# Nanobody swaps against a DUF5940 domain-containing protein

Target, a DUF5940 domain-containing protein: MKFQGHLKSGMPILEDVLGGAAALVEADDGISPRIRLDGVGRHKVSAGGSNPAVMEALAVEPLARLGLPTTAVDDYATELHNPEVTEPQGSGNVPERNYRTIAALAARRGDISKDDIGAFAAERGMPGYSPTQGHLASSLCYLPHAVDRLTTGGANRVMLIAKGSLFLGRMCQLSDGMSVLLERNGLTHEP

Starting nanobody, numbered sequentially along the chain: QVQLVESGGALVQPGGSLRLSCAASGFTVSRANMRWYRQAPGKEREWVAYIRYGDFYTSYEDSVKGRFTISRDDARNTVYLQMNSLKPEDTAVYYCAKVTTSESGPQSYSWGQGTQVTVSS

Predicted starting complex, target first:
Amino acid sequence: MKFQGHLKSGMPILEDVLGGAAALVEADDGISPRIRLDGVGRHKVSAGGSNPAVMEALAVEPLARLGLPTTAVDDYATELHNPEVTEPQGSGNVPERNYRTIAALAARRGDISKDDIGAFAAERGMPGYSPTQGHLASSLCYLPHAVDRLTTGGANRVMLIAKGSLFLGRMCQLSDGMSVLLERNGLTHEP
Amino acid sequence: QVQLVESGGALVQPGGSLRLSCAASGFTVSRANMRWYRQAPGKEREWVAYIRYGDFYTSYEDSVKGRFTISRDDARNTVYLQMNSLKPEDTAVYYCAKVTTSESGPQSYSWGQGTQVTVSS
């Protein structure tokens, strides 16, 4: 049997669910985690590209613009597709593939040794998954955890990355990508 | 200055267990991100395990998941690697490392001298 309707944890696999996530955004109060408006990443589906090209645009380019190495980001939250769902379907472990793509780009920049691609992905990728497959909204599901880590000092920077499927983007031309960089307050240094 | 001293490497039979230790000085392990690496003869050094500063998060290379456990003892300023169900392909010199990130440049590393683990077939 290829599909049983539950994860190994016993949690039901969520199907036919339409969901969303939202956050209240306010002016910088000098203490709460903040959004770096000068560090927004964008990828347009019309620009095409491989997964490395998408992650170059969404993760690497905004950090380069800020003069930061990829290792300055403690958490990279991409789509959180559950491999218990996607592996039997033949898509593999999608979040791990994304994290390893960012790690390979980090190595290409010289931010890490190529021998550390696995370590980078394990350390800076998300520790968990959604109970299903979820595109664009799933990185926002990390937001409460990111706020907690940025508030308590467990992380200095978190990047939330929303990318669509390149396949769906080519079919409907509606699947652009975007990333935002969150920082612990009090870290700001002029570029 | 930062020093890392690994110990506990030995010759063991397949299916056996070892616990490696990494005694640290010059910094506090509970406030650092710590890793284990290994290097087999003729191969590049590879990452094995990671324990994160500030919480209980640990992570492992796929081939050792479920068999190896990284931990730390803050009172003894020591990091451990518990290795179970050892296989001949686990034969390597095992290194403990402290990794420091920089806002402007590449990661820097502090390494121990390594400890030899040999799993006979």

None of these binders was made or assayed, and every structure and binding effect described here was computed.

## CDR1 and CDR2

The first trial made the swap D55N in CDR2, where binder Asp55 only grazed target Arg149. The model suggested that D55N left affinity for the target lower than before. The variant could not be placed on the target with confidence, so it had no new contacts to interpret. Removing a negative charge near an arginine may have cost some attraction, but so faint a contact was weak evidence. The starting design remained the parent sequence, the one on which the next swaps were made.

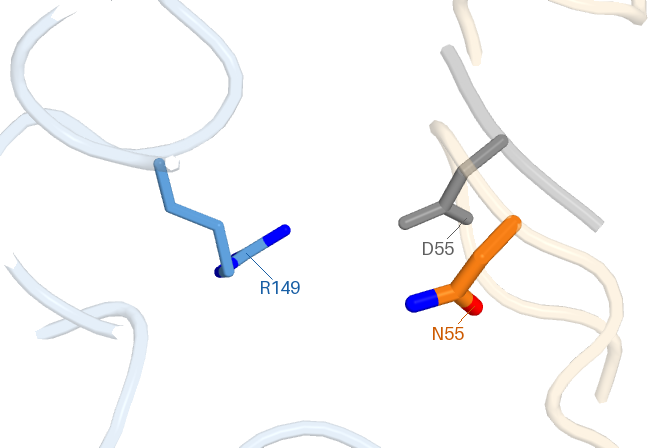
D55N beside target Arg149, with the old side chain in gray, the new one in orange and the target residue in blue. In every panel, a dashed line is a polar contact in that particular model; some don't hold up in repeat predictions, and the text doesn't count them.

Trial 2 combined V29I and A32V in CDR1, where neither Val29 nor Ala32 had a steady contact with the target. Against the parent sequence, the pair was predicted to bind more strongly. Ile29 and Val32 made no lasting contact either, so the interface did not explain the gain. The larger hydrophobic side chains may have improved packing within the nanobody, though neither could be credited alone. Both swaps were carried forward.

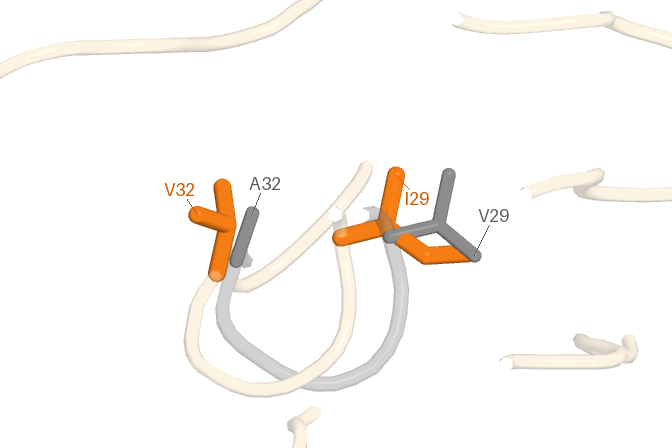
V29I and A32V, with no target residue near enough to be drawn.

Trial 3 applied D55N to this new parent sequence, in which Asp55 still brushed target Arg149. The variant's modelled interaction lost a great deal of strength against the parent sequence. Once more no reliable binding arrangement emerged, which left the cause uncertain, and the swap was dropped.

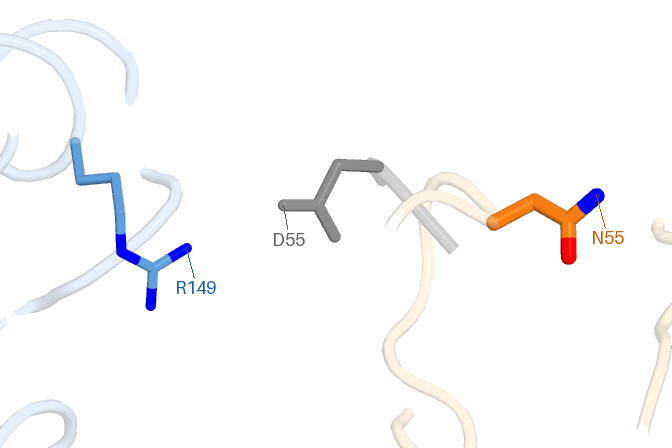
D55N near target Arg149, with the variant laid onto the earlier design's pose.

## CDR3 and the neighboring loops

Trial 4 made P106L in CDR3, where Pro106 lightly touched target Gly110 and Asp111. Judged against the parent sequence, P106L conferred greatly improved predicted binding. Leu106 itself had no steady partner, and the new contacts appeared at binder Glu103. That residue traded its salt bridge with target Arg157 for one with target Arg184, hydrogen-bonded to Arg157 through its backbone, and packed against target Leu187. Proline restricts the backbone, so replacing it probably let the loop settle differently against the target. P106L joined the parent sequence.

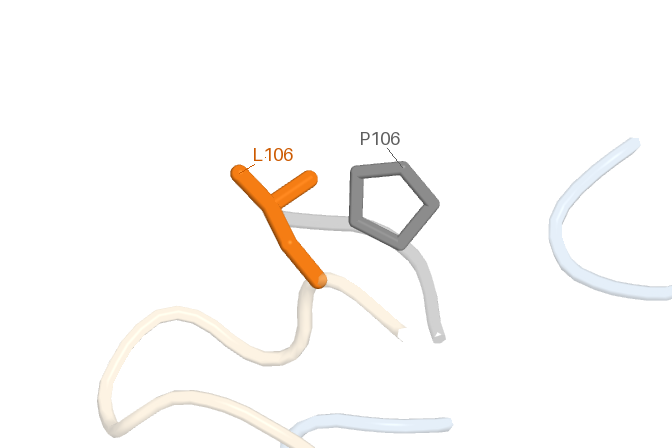
P106L, with the earlier binder laid onto the variant's pose and no target residue near enough to be drawn.

Trial 5 made Y53N in CDR2, where Tyr53 had only a glancing contact with target Gly154. The model suggested that the swap left affinity about where it was. Asn53 had no consistent target contact, while binder Glu103 picked up a hydrogen bond to target Thr188. The aromatic ring seemed to contribute little to the interface. The swap was not kept.

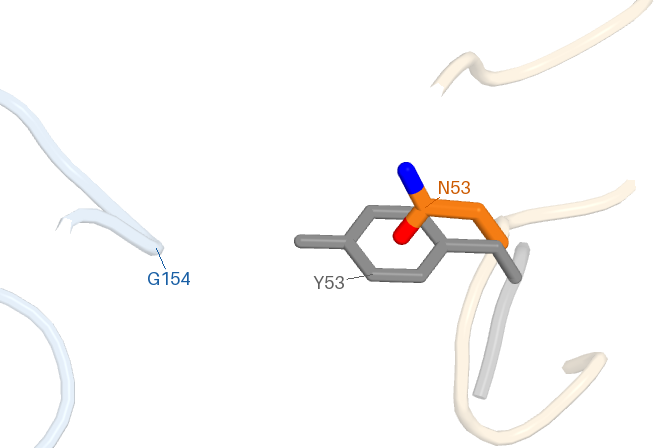
Y53N beside target Gly154.

Trial 6 made R35L in CDR1. Arg35 formed salt bridges with target Asp116 and Glu123 and lay against target Ala119. In predicted binding, R35L and the parent sequence were roughly equivalent. Leu35 only just reached Ala119, and both salt bridges were gone. Binder Tyr37 also lost its packing on Asp116, and binder Tyr109 lost its hydrogen bond to that residue. The contacts did not explain why this cost so little, although salt bridges often yield little net energy once the charges have given up their water. Arg35 stayed.

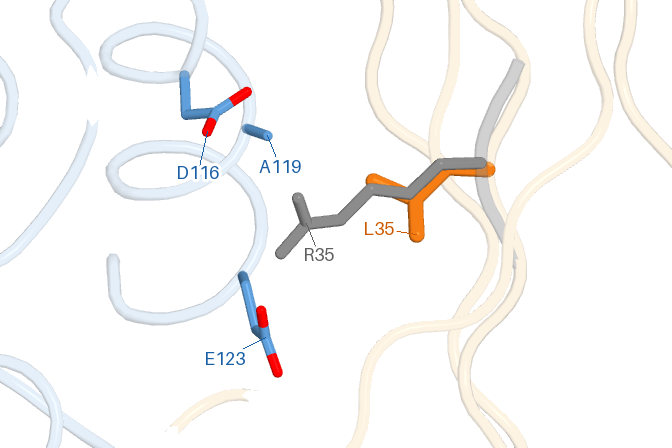
R35L among target Asp116, Ala119 and Glu123.

Trial 7 made G105S in CDR3, where the backbone of Gly105 hydrogen-bonded to target Thr71. The interaction computed for the variant was far weaker than that of the parent sequence, and the model found no dependable way to seat it. Glycine fits tight spaces and allows backbone angles that other residues resist, and either property could have mattered here. The swap was discarded.

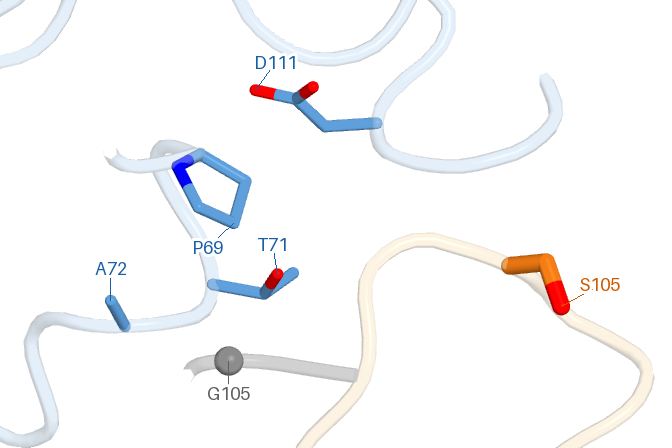
G105S laid onto the earlier design's pose, with target Pro69, Thr71, Ala72 and Asp111.

Trial 8 made Y109D, further along CDR3, where Tyr109 hydrogen-bonded to target Asp116. Judged against the parent sequence, Y109D conferred sharply diminished predicted binding. The variant's position on the target was uncertain. R35L had lost the same hydrogen bond without a clear penalty, so the likelier causes were the loss of the aromatic ring or the arrival of a negative charge near Asp116. Tyr109 was retained.

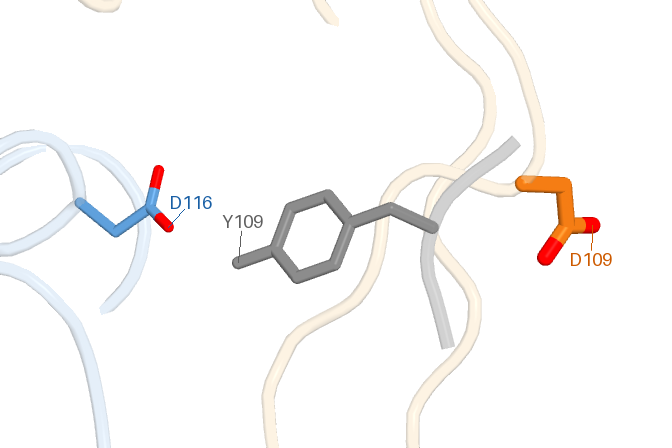
Y109D beside target Asp116.

Trial 9 made T101S in CDR3, where Thr101 made marginal contact with target Thr71 and Arg124. The model suggested that affinity stayed about the same. Ser101 formed a hydrogen bond to Arg124. Serine keeps threonine's hydroxyl but lacks its methyl group, so the bond may have offset a small loss of packing or rigidity. The parent sequence was unchanged.

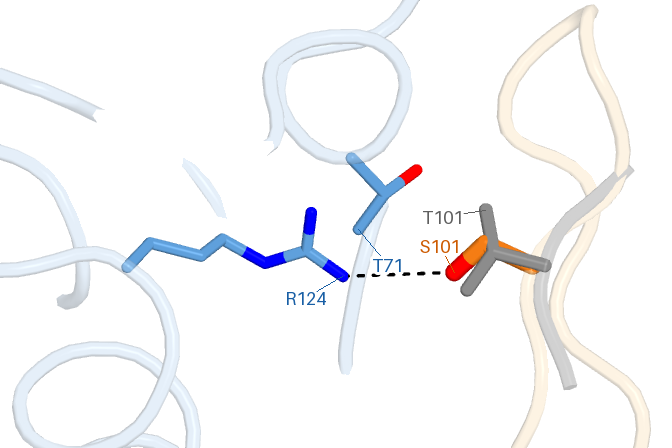
T101S with target Thr71 and Arg124.

Trial 10 made G105E, replacing the glycine whose backbone bonded to target Thr71. Compared with the parent sequence, G105E was predicted to be far weaker. No trustworthy complex was obtained. Since small, neutral serine had also fared badly, the problem was probably the presence of a side chain at all, more than its charge. Gly105 stayed.

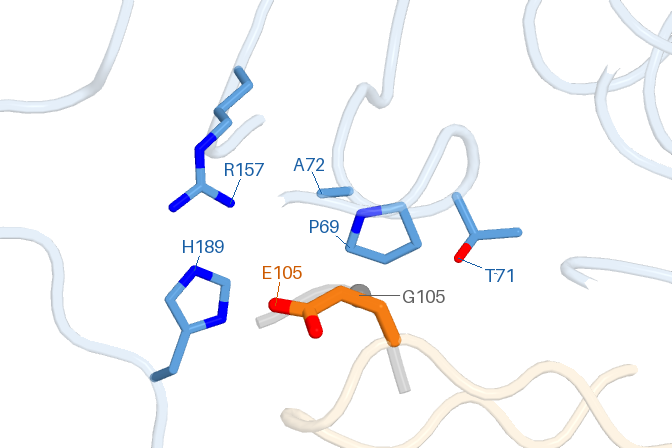
G105E with target Pro69, Thr71, Ala72, Arg157 and His189.

## Around target Ala122 and the middle of CDR3

Trial 11 made S59Y in CDR2, where Ser59 rested against target Ala122. The variant's modelled interaction lost strength against the parent sequence. Tyr59 kept the contact with Ala122 and added a hydrogen bond to target Glu96, so the contacts alone did not account for the loss. Accommodating the bulky ring may have cost more than the new bond returned. The swap was set aside.

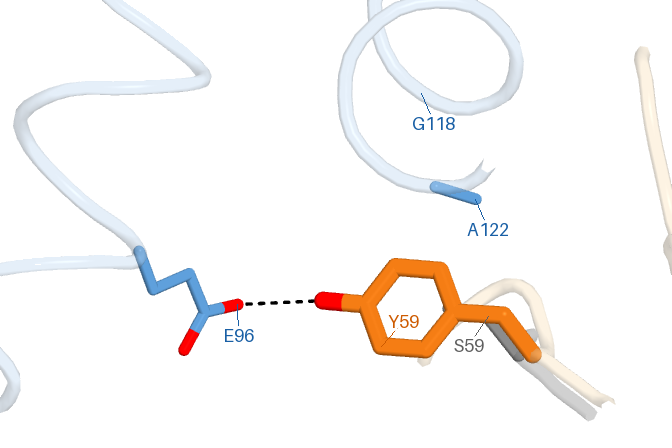
S59Y with target Glu96, Gly118 and Ala122.

Trial 12 paired Y50T in CDR2 with G105D in CDR3. Tyr50 packed against target Ala122 and Glu123, and Gly105 made its backbone hydrogen bond to target Thr71. Judged against the parent sequence, the pair conferred much poorer predicted binding. The variant had no well-defined placement. The earlier swaps at position 105 made G105D a plausible cause, but the loss of the Tyr50 ring could also have contributed, and this trial did not separate them. Neither was kept.

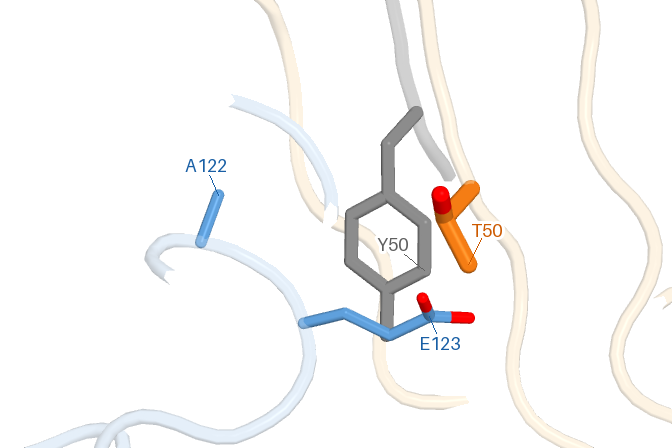
Y50T beside target Ala122 and Glu123.

Trial 13 made E103D in CDR3. Glu103 had a salt bridge with target Arg184, a backbone hydrogen bond to target Arg157 and packing against target Leu187. The model suggested that E103D left affinity essentially where it was. Asp103 kept the Arg157 and Leu187 contacts, lost the salt bridge and hydrogen-bonded to target Asn156. The shorter acid appeared to exchange one polar partner for another of similar value. Glu103 remained in the parent sequence.

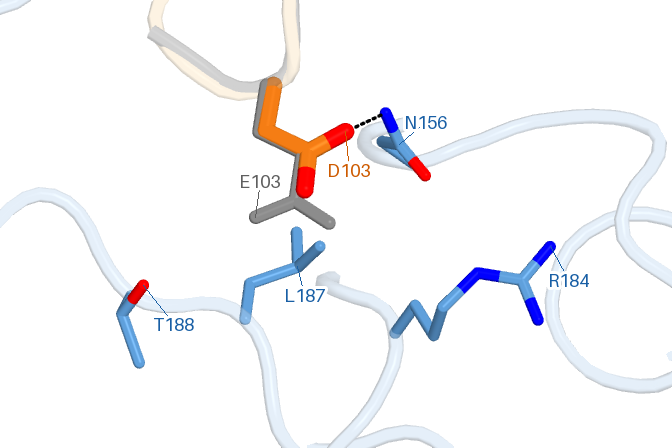
E103D with target Asn156, Arg184, Leu187 and Thr188.

Trial 14 made S104Q at the next position, where Ser104 skimmed target Leu68, Pro69 and Ala72. Against the parent sequence, S104Q came out about equivalent in computed binding. Gln104 reached the backbone of target Thr188 with a hydrogen bond, whose benefit may have been cancelled by the cost of ordering a longer, flexible side chain. The swap was not adopted.

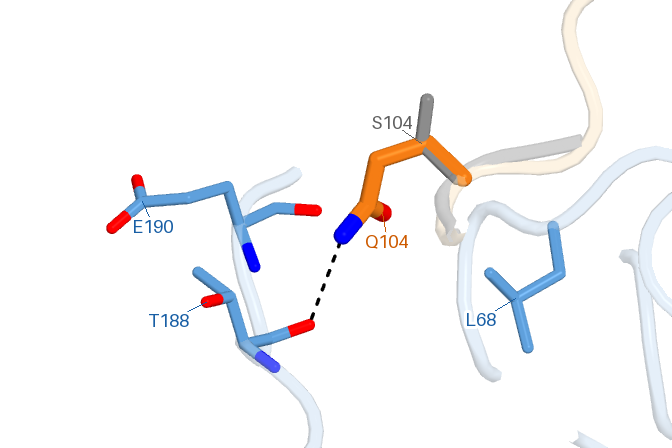
S104Q with target Leu68, Thr188 and Glu190.

## Loop residues at and behind the interface

Trial 15 made D55N in the parent sequence that now included P106L, where Asp55 had no steady target contact. The variant's predicted interaction gained strength over the parent sequence. Asn55 had no regular partner either, and binder Trp47 lost its packing on target Ala122, so the contacts did not explain the gain. The swap had hurt twice while Asp55 lay near target Arg149. One possible reading was that the charge stopped being useful after P106L altered the fit. D55N was carried forward.

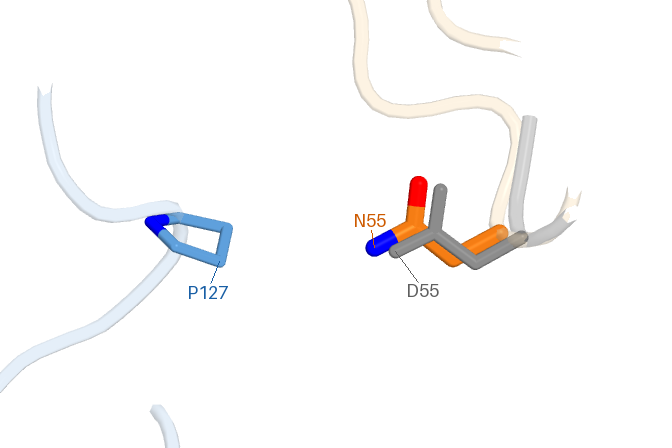
D55N with target Pro127.

Trial 16 made T101S in this parent sequence, where Thr101 hydrogen-bonded to target Arg124. Judged against the parent sequence, the swap conferred diminished predicted binding. Ser101 also bonded to Arg124. In trial 9 that bond had been an addition, whereas here threonine already supplied it, so serine may have had nothing to offset the missing methyl group. Thr101 was retained.

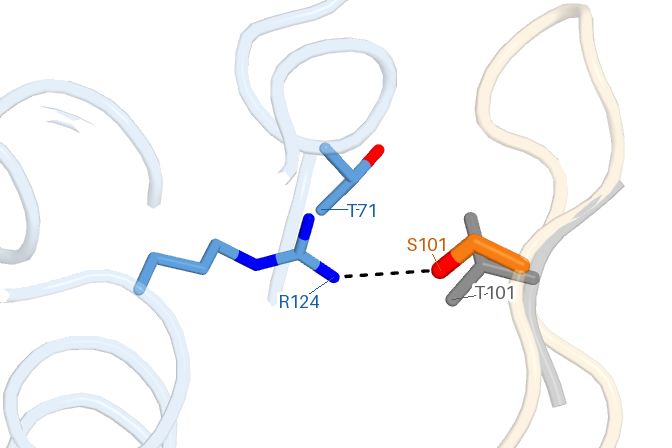
T101S beside target Thr71 and Arg124.

Trial 17 combined V32S in CDR1 with V99I in CDR3, at positions where neither valine held a contact with the target. The model suggested that the pair left affinity far lower than before. The new residues had no steady target contacts either, but others shifted. Binder Thr101 lost its hydrogen bond to target Arg124, binder Arg52 came close to the like-charged target Arg149, and binder Trp47 regained its packing on target Ala122. Altered packing beneath the loops may have moved them, though neither swap could be blamed alone. Both were dropped.

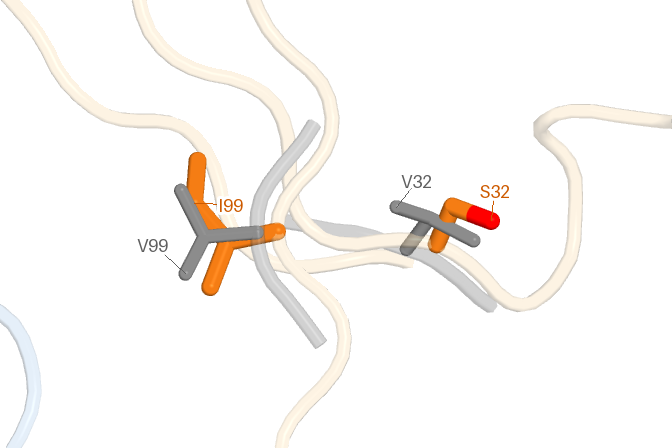
V32S and V99I, with no target residue near enough to be drawn.

## The whole interface

The best design came from trial 15 and carried V29I, A32V, D55N and P106L. It was predicted to bind far better than the starting nanobody, with a confidently modelled interface.

Final sequence: QVQLVESGGALVQPGGSLRLSCAASGFTISRVNMRWYRQAPGKEREWVAYIRYGNFYTSYEDSVKGRFTISRDDARNTVYLQMNSLKPEDTAVYYCAKVTTSESGLQSYSWGQGTQVTVSS

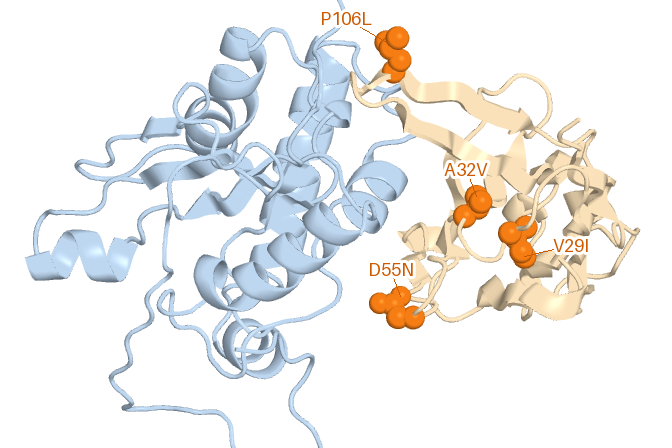
The whole final complex, with the target in pale blue, the binder in pale orange and the side chains that differ from the start as orange spheres.

None of the retained swaps made a steady target contact, so they probably acted through the shape or placement of the loops. One part of the interface lay along target residues 116 to 127. Binder Arg35 paired with Asp116 and Glu123, and binder Tyr37 and Tyr109 hydrogen-bonded to Asp116. Binder Trp47, Tyr50 and Ser59 together covered the small target helix residues Gly118, Ala119 and Ala122. Binder Arg52 bonded to the target backbone at Ala122, Glu123 and Gly125, and joined binder Tyr57 against target Pro127. CDR3 supplied the other part, with Thr101 at target Arg124, Glu103 at target Arg157, Arg184 and Leu187, and Gly105 and Gln107 at target Thr71.

For this target, the predictions favored a binder with glycine at 105, leucine over proline at 106, tyrosine over aspartate at 109, small serine at 59 and threonine at 101. They also favored the hydrophobic pair Ile29 and Val32, and neutral Asn55 only once Leu106 was present. Either acid served at 103, and the swaps tried at 35, 53 and 104 made little difference. They argued against a side chain at 105, an acid facing target Asp116, a bulky ring at 59 and the combination of Ser32 with Ile99. An extra hydrogen bond alone was a poor guide to stronger predicted binding.